The target was a DUF6314 domain-containing protein from Aliiroseovarius, possibly a single domain of it.

Target sequence: MRLADFLGEWQIEREVAEETGAVHRLSGAAVFSAEPGGLLYREEGQLVTENGASFAASRVYHWCGLGDGRVKVLFADGRDFHMIDLTVAQPEDLHWCDPDQYRVSFDFSLWPTWQSVWNVSGPRKGYRMVTRYRR

Starting nanobody, numbered sequentially like the target: QVQLQESGGGLVQPGGSLRLSCAASGSIRINDTVGWYRQAPGKQREPVAISDFFLSDLYAEPVKGRFTISRDNAQNKVYLQMNSLKPEDTAVYYCWLKSSRDGRDSWGQGTQVTVSS

Structure prediction before any mutation:
Amino acid sequence: MRLADFLGEWQIEREVAEETGAVHRLSGAAVFSAEPGGLLYREEGQLVTENGASFAASRVYHWCGLGDGRVKVLFADGRDFHMIDLTVAQPEDLHWCDPDQYRVSFDFSLWPTWQSVWNVSGPRKGYRMVTRYRR
Amino acid sequence: QVQLQESGGGLVQPGGSLRLSCAASGSIRINDTVGWYRQAPGKQREPVAISDFFLSDLYAEPVKGRFTISRDNAQNKVYLQMNSLKPEDTAVYYCWLKSSRDGRDSWGQGTQVTVSS
């Protein structure tokens, strides 16, 4: 995979399963657009909570190419978040934000369908977030 | 327990803008969840905007595209930018924080926003 392969619009479906058993669902779009050093990731969608409440949802990341097939993902404000090794089909990474652990895996093996899985755990926090991308 | 104090409310004409500020007495941790709720007379308190470190920013449907939540962790502040205000936005606005350390909710005292011509 190359960073440029992500350019454009993706349909997204997301499930967030909390340790409590609550499940929230998001559907919408993610758009990768060109910017200096990489791609701007922007997602927008509708989140429906376990109890049926509905919210507009948005998030921004920067995907910065490192020149060796790795991507550094930054939060919207430029702080480091995690890495993606695009040279493997199922890269993984870990982000520590005391006291919480954010573990991610990607699966590119069925490209152009791909997914991310986050397992988030901490003393007061626990959920699994699966986002499926297609176009 | 973090104490929260809102400011920036007031009287504004329809179509106007206000920026609410929420000052925290202690550090807002990057993985705390923060938000704004509002309560109109005779109604229940309802969420307006919620921001998490990792999860998407969430907005109630009536404010979609008009309101933006943000935070400044260096100054321990949370903001709500409110644009294109409507009379139905008239309410007391409350800052809210859910601590990542102990799971406790903290609420401010509220600031009145009145949208009237």

All structures and binding outcomes described here were computed predictions, not measurements.

The first round tested a nanobody with tyrosine in place of Asp52, lysine in place of Phe53 and tyrosine in place of Gly103. The predicted result was a large loss of binding relative to the starting design, which remained the template. In CDR2, Phe53 had rested against the target's Phe75, Cys97 and Tyr102. Lysine kept Phe75 and formed a salt bridge with the target's Asp77, but left Cys97 and Tyr102. Tyr52 retained a backbone hydrogen bond to the target's Arg59, while Tyr103 in CDR3 leaned on its Arg124 and Lys125. Putting charge in a largely nonpolar patch may have been costly, though no swap could be blamed individually.

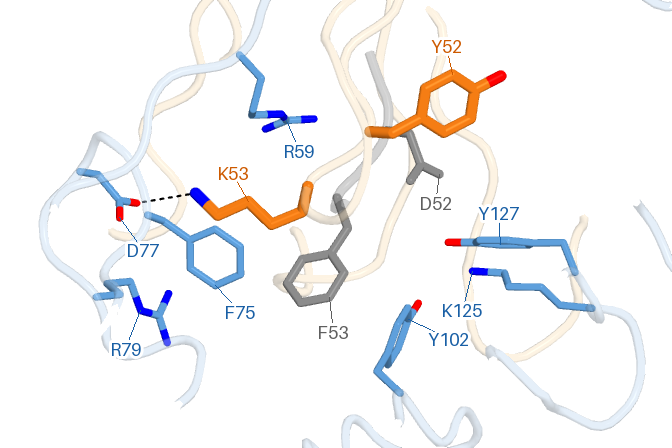
Lysine in place of Phe53 and tyrosine in place of Asp52 near the target's Arg59, Phe75 and Asp77, with old side chains gray, new ones orange and target residues blue. Each close-up shows one of several predicted models, with close polar atoms joined by dashes; some don't hold up in repeat predictions, and the text doesn't count them.

For tryptophan in place of Asp52 alone, the modelled outcome against the template was a loss. The backbone bond to the target's Arg59 survived, but the large ring found no contact of its own. The binder's Phe53 moved from the target's Cys97 toward Phe81, and framework residue Pro47 left the target's Phe55, suggesting that the bulk disturbed the surrounding fit.

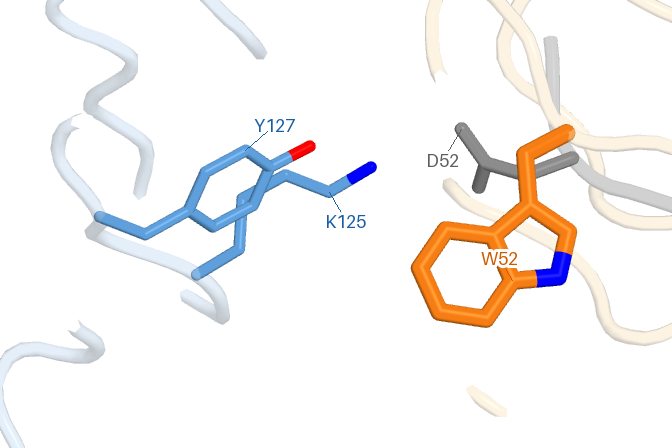
Tryptophan in place of Asp52, with the target's Lys125 and Tyr127.

With methionine in place of Phe54, glutamate in place of Ser56 and tryptophan in place of Arg101, predicted binding was impaired. Phe54 had filled a hydrophobic pocket lined by the target's Phe81, Tyr102, Trp118, Val120, Tyr127 and Met129. Methionine missed Val120 and Met129 and lost the backbone bonds to the target's Arg59 and Tyr61. Ser56 had hydrogen-bonded to the target's Glu43, whereas glutamate brought a like charge beside it, perhaps offsetting a new salt bridge with Arg14. Trp101 settled against the target's Pro99.

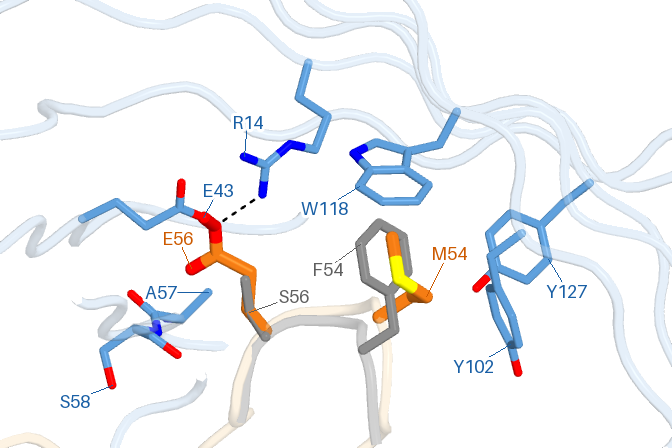
Methionine in place of Phe54 and glutamate in place of Ser56, with the target's Arg14, Glu43, Tyr102, Trp118 and Tyr127.

The next round examined aspartate in place of Asn31, valine in place of Phe53 and phenylalanine in place of Leu55, and the computed result was a loss relative to the template. In CDR1, Asn31 had hydrogen-bonded to the target's Asp100 and the backbone of its Cys97, Asp98 and Lys125. Aspartate, whose side chain cannot donate hydrogen bonds, traded these for a bond to the target's Tyr102 and sat close to the like-charged Asp100. Val53 kept only Phe75 of its nonpolar target partners, and the binder's Phe55 shifted from the target's Tyr127 to Val16 and Leu47.

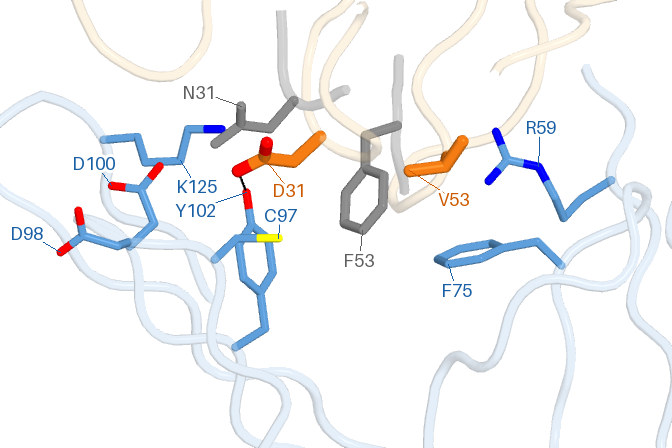
Aspartate in place of Asn31 and valine in place of Phe53, with the target's Phe75, Cys97, Asp98, Asp100 and Tyr102.

For tyrosine in place of Gly103 on its own, the predicted outcome was a gain, and this variant became the template. Like the glycine, the ring only grazed the target's Arg124. However, the binder's Lys98 now lay against Arg124 and bonded to its backbone, while several CDR2 hydrogen bonds disappeared. Any benefit therefore seemed indirect, and the first round's loss probably involved its CDR2 swaps.

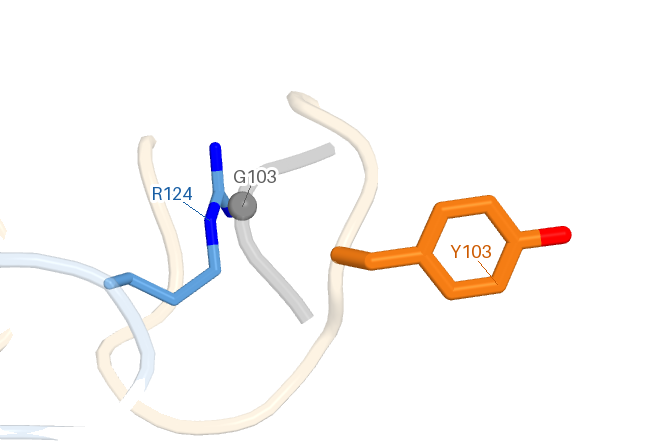
Tyrosine in place of Gly103, with the target's Arg124.

With tryptophan in place of Leu58, predicted binding was severely impaired. Leucine had nestled among the target's Leu47, Phe55 and Ala57. The variant could not be placed reliably on the target, so its contacts were unknown, but the double ring may have been too large for this site.

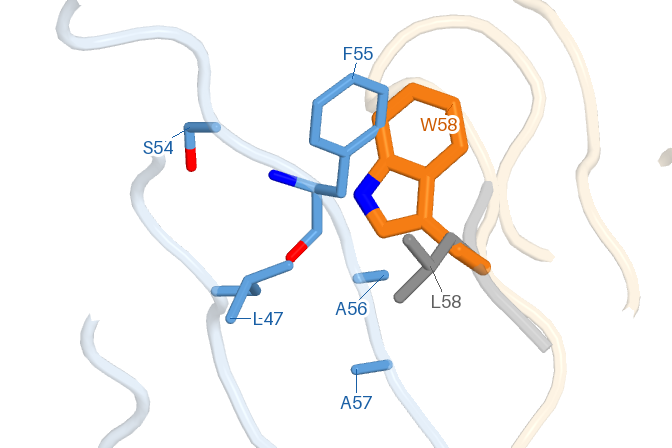
Tryptophan in place of Leu58, overlaid on the earlier design's pose, with the target's Leu47, Phe55 and Ala57.

Binding was then examined for glycine in place of Ser56 with threonine in place of Asp102, and the prediction was a gain. Both swaps joined Tyr103 in the new template. Serine had bonded to the backbone of the target's Ser58 and touched Arg59, whereas glycine merely brushed them. Thr102 lost the aspartate's backbone bond to the target's Arg124, and Asn31 loosened too. These contacts did not explain the gain, although glycine can relieve strain in a tight turn.

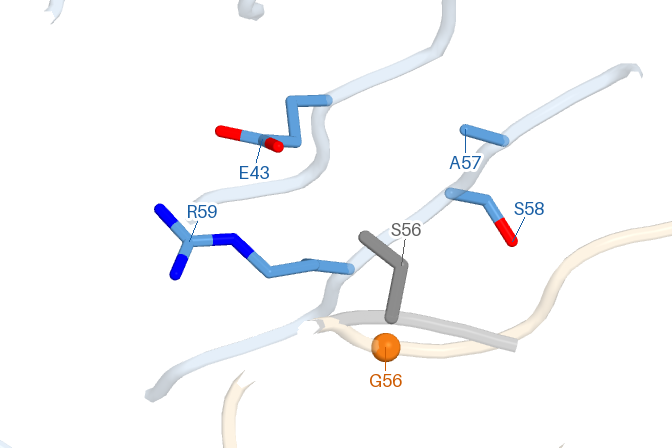
Glycine in place of Ser56, with the target's Glu43, Ala57, Ser58 and Arg59.

For leucine in place of Phe53 with proline in place of Leu55, the expected outcome against this template was a loss. Leu53 held the target's Phe75 but no longer reached Cys97 or Tyr102. Pro55 exchanged the target's Tyr127 for Met129 and made a backbone bond to Tyr61, while neighbouring Phe54 lost its bonds to the target's Arg59 and Tyr61. Proline restricts the backbone and may have bent the loop unfavourably.

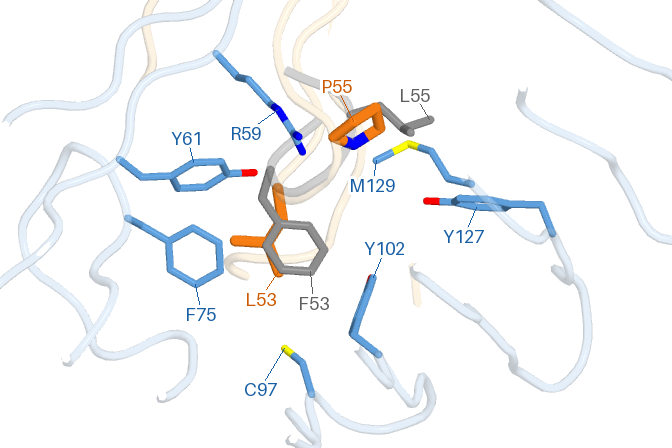
Leucine in place of Phe53 and proline in place of Leu55, with the target's Arg59, Tyr61, Phe75, Tyr102 and Met129.

With leucine in place of Phe54, leucine in place of Asp57 and alanine in place of Ser100, predicted binding was preserved, and the template stayed. Leu54 still met the target's Tyr102, Trp118, Tyr127 and Met129 and bonded to Arg59, though it lost Phe81, Val120 and Tyr61. The pocket evidently did not require a ring. Leu57 kept its backbone pairing with the target's Ser58, which needs no particular side chain, and Ala100 remained peripheral.

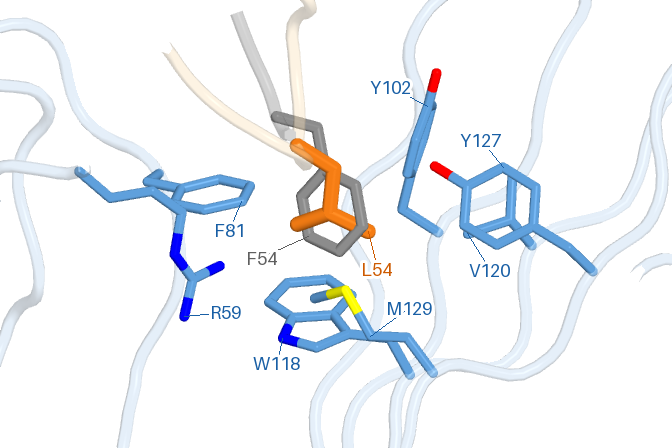
Leucine in place of Phe54, with the target's Phe81, Tyr102, Trp118, Val120, Tyr127 and Met129.

Another round examined leucine in place of Phe54, asparagine in place of Asp57 and glycine in place of Tyr103, and the modelled result was parity with the template. Leu54 occupied the pocket, now reaching the target's Phe81, and Asn57 maintained the pairing with its Ser58. Gly103 gave up the contact that tyrosine had by then made with the target's Arg124, while Asn31 recovered bonds to the target's Asp100 and Lys125. These changes may have balanced out, and none was kept.

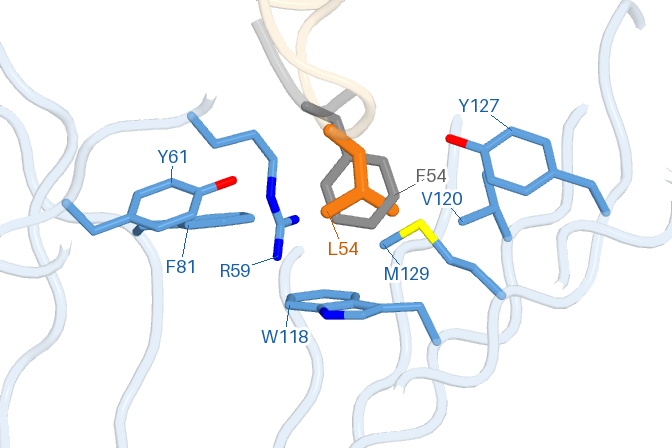
Leucine in place of Phe54, with the target's Arg59, Tyr61, Phe81, Trp118 and Tyr127.

For aspartate in place of Ile30 with leucine in place of Phe54, the predicted outcome was a wash, leaving the template unchanged. Isoleucine had leaned on the target's Arg79, and aspartate formed a salt bridge with it instead. Leu54 sat much as in the previous round. Surface salt bridges often do little more than repay the cost of shedding water, which may have applied here.

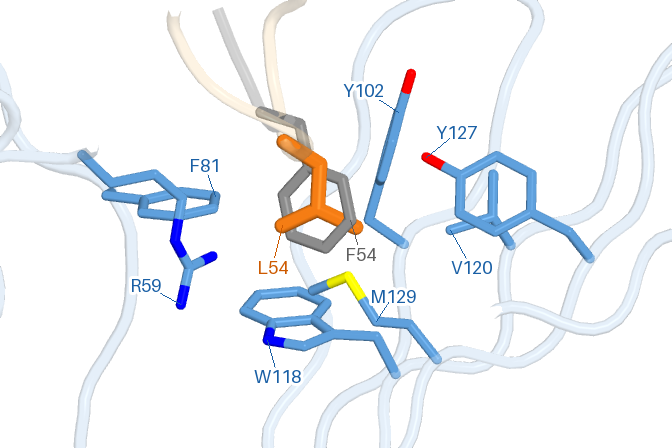
Leucine in place of Phe54, with the target's Phe81, Tyr102, Trp118, Tyr127 and Met129.

With leucine in place of Phe54, leucine in place of Asp57 and glycine in place of Tyr103, computed binding was improved. This became the template, retaining Gly56 and Thr102. Leu54 again took the pocket, Gly103 largely released the target's Arg124, and Asn31 regained the target's Asp100 and Lys125 while touching its Tyr102. The variant differed from the earlier Asn57 design only at position 57, so leucine appeared preferable there. Both made the same backbone pairing with the target's Ser58, leaving the reason unclear.

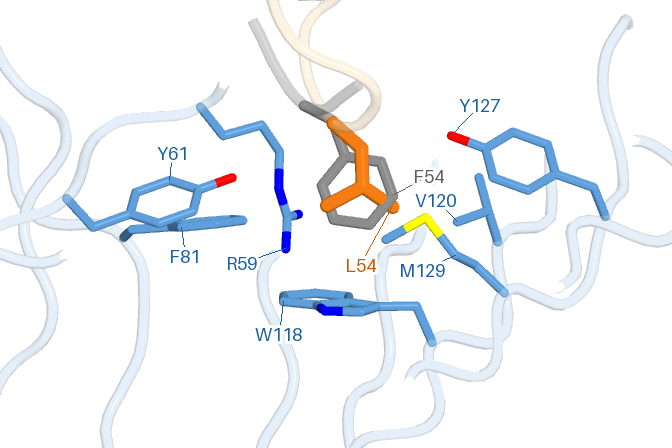
Leucine in place of Phe54, with the target's Arg59, Phe81, Trp118, Tyr127 and Met129.

The following round examined leucine in place of Asn31 with valine in place of Leu55, and the predicted result was a loss relative to the new template. Leu31 still touched the target's Cys97 and Tyr102, but all of the asparagine's hydrogen bonds vanished, as did the salt bridge from the binder's Arg29 to the target's Asp98. Position 55 made only glancing contact before and after, so the missing polar network was the likelier cause.

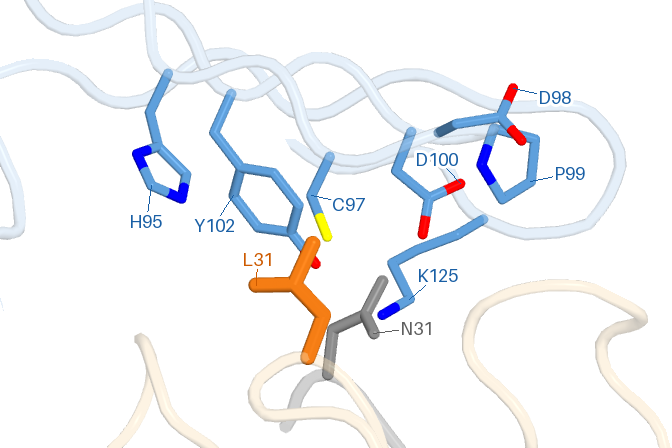
Leucine in place of Asn31, with the target's Cys97, Asp98, Asp100, Tyr102 and Lys125.

For histidine in place of Arg29, phenylalanine in place of Leu58 and tryptophan in place of Thr102, the modelled outcome was a wash, and nothing was carried forward. His29 dropped the salt bridge to the target's Asp98. Trp102 replaced a backbone bond to the target's Arg124 with a contact against Pro123. Phe58 met the same target residues as leucine, Leu47, Phe55 and Ala57, suggesting there was room for a single ring.

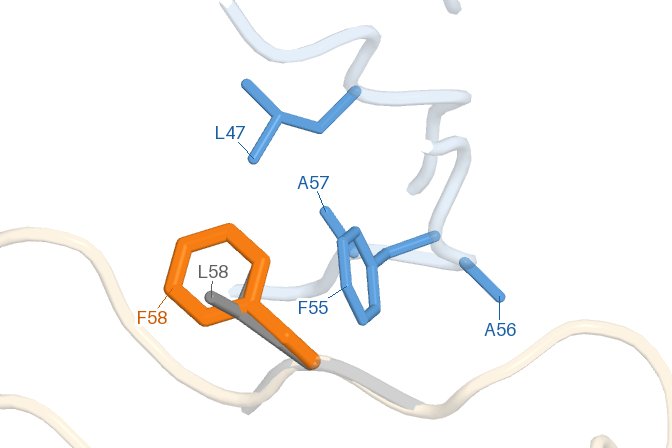
Phenylalanine in place of Leu58, with the target's Leu47, Phe55, Ala56 and Ala57.

With isoleucine in place of Phe53 and phenylalanine in place of Leu58, predicted binding was preserved, and the template stayed. Ile53 lost the target's Phe81 and His95 but held both Phe75 and Tyr102, while Phe58 again matched leucine's contacts. Lysine, valine and leucine at position 53 had all let go of the target's Tyr102, hinting that this contact mattered, although each had come with other swaps.

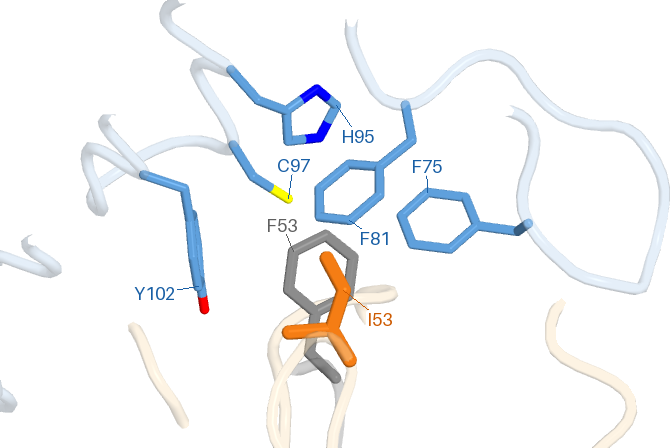
Isoleucine in place of Phe53, with the target's Phe75, Phe81, His95, Cys97 and Tyr102.

Tyrosine in place of Asn31 was examined alone, and the computed result was a large loss relative to the template. The ring abandoned the asparagine's site around the target's Cys97, Asp98 and Asp100, instead lying against and bonding to its Arg124. The whole nanobody shifted, breaking the salt bridges from its Arg29 and Arg101 to the target's Asp98. Together with the aspartate and leucine variants, this suggested a site suited to a small, neutral hydrogen-bond donor.

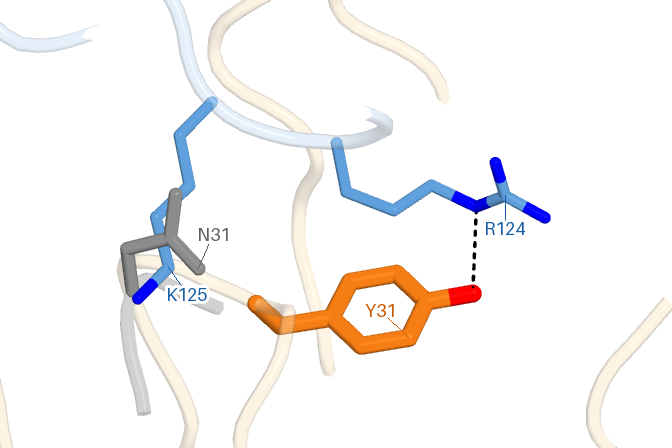
Tyrosine in place of Asn31, with the earlier binder overlaid on the new pose and the target's Arg124 and Lys125.

For aspartate in place of Gly56 with phenylalanine in place of Leu58, the predicted outcome against the template was a large loss. Asp56 skimmed the target's Ala56 and Ala57 rather than Ser58 and Arg59, and Phe58 had no lasting contact with the target. Since Phe58 had been tolerated twice, aspartate was the stronger suspect. It may have strained the turn or, like the earlier glutamate, brought negative charge too near the target's Glu43.

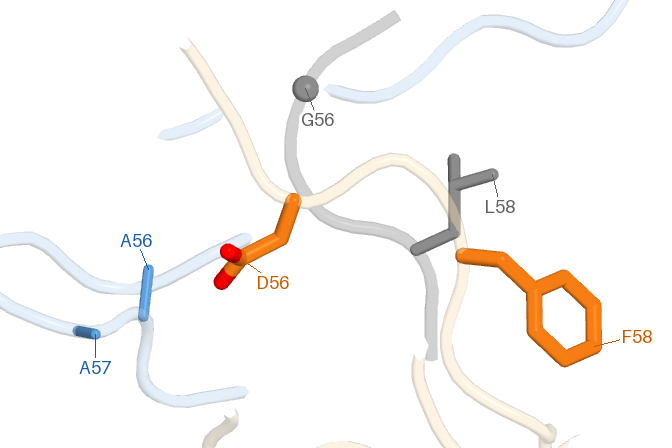
Aspartate in place of Gly56 and phenylalanine in place of Leu58, with the earlier binder overlaid on the new pose and the target's Ala56 and Ala57.

With lysine in place of Arg29, expected binding was preserved, and the template stayed. The salt bridge to the target's Asp98 faded to a passing contact, while the binder's Ser100 gained hydrogen bonds to the target's Asp100 and Lys125. As with histidine, the bridge appeared dispensable or readily compensated.

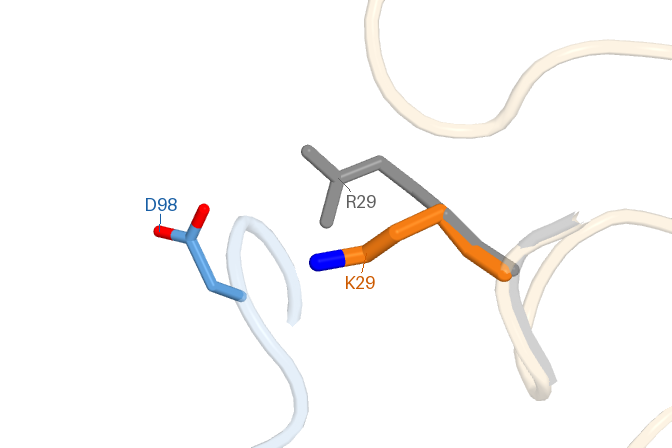
Lysine in place of Arg29, with the target's Asp98.

The best design overall was the template from the twelfth round, with leucine in place of Phe54, glycine in place of Ser56, leucine in place of Asp57 and threonine in place of Asp102. Position 103 had returned to glycine. It was predicted to bind far better than the starting nanobody, with a confidently modelled interface.

Final sequence: QVQLQESGGGLVQPGGSLRLSCAASGSIRINDTVGWYRQAPGKQREPVAISDFLLGLLYAEPVKGRFTISRDNAQNKVYLQMNSLKPEDTAVYYCWLKSSRTGRDSWGQGTQVTVSS

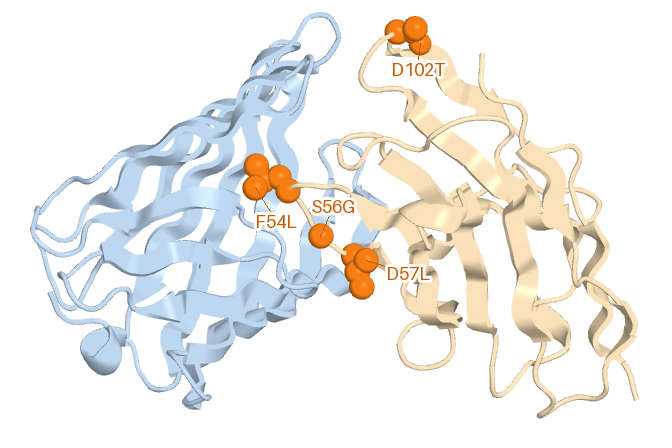
The final complex, with the target pale blue, the binder pale orange and side chains that differ from the start as orange spheres.

The predictions favoured a binder anchored by a hydrophobic CDR2. They supported leucine or phenylalanine at position 54 in the pocket around the target's Trp118 and Tyr127, phenylalanine or isoleucine at 53 spanning the target's Phe75 and Tyr102, and leucine or phenylalanine at 58 against the target's Leu47, Phe55 and Ala57. The best combination had glycine at 56 and leucine at 57, with the backbones of binder residues 57 and 59 paired to the target's Ser58 and Ala56. In CDR1, asparagine was preferred at 31, hydrogen-bonding to the target loop around Asp98, while positions 29 and 30 and the contacting CDR3 residues were more forgiving. The predictions argued against tryptophan at 52 or 58 and against replacing Asn31. Less certainly, because those swaps came in combinations, they also disfavoured lysine at 53, proline at 55 and acidic side chains at 56.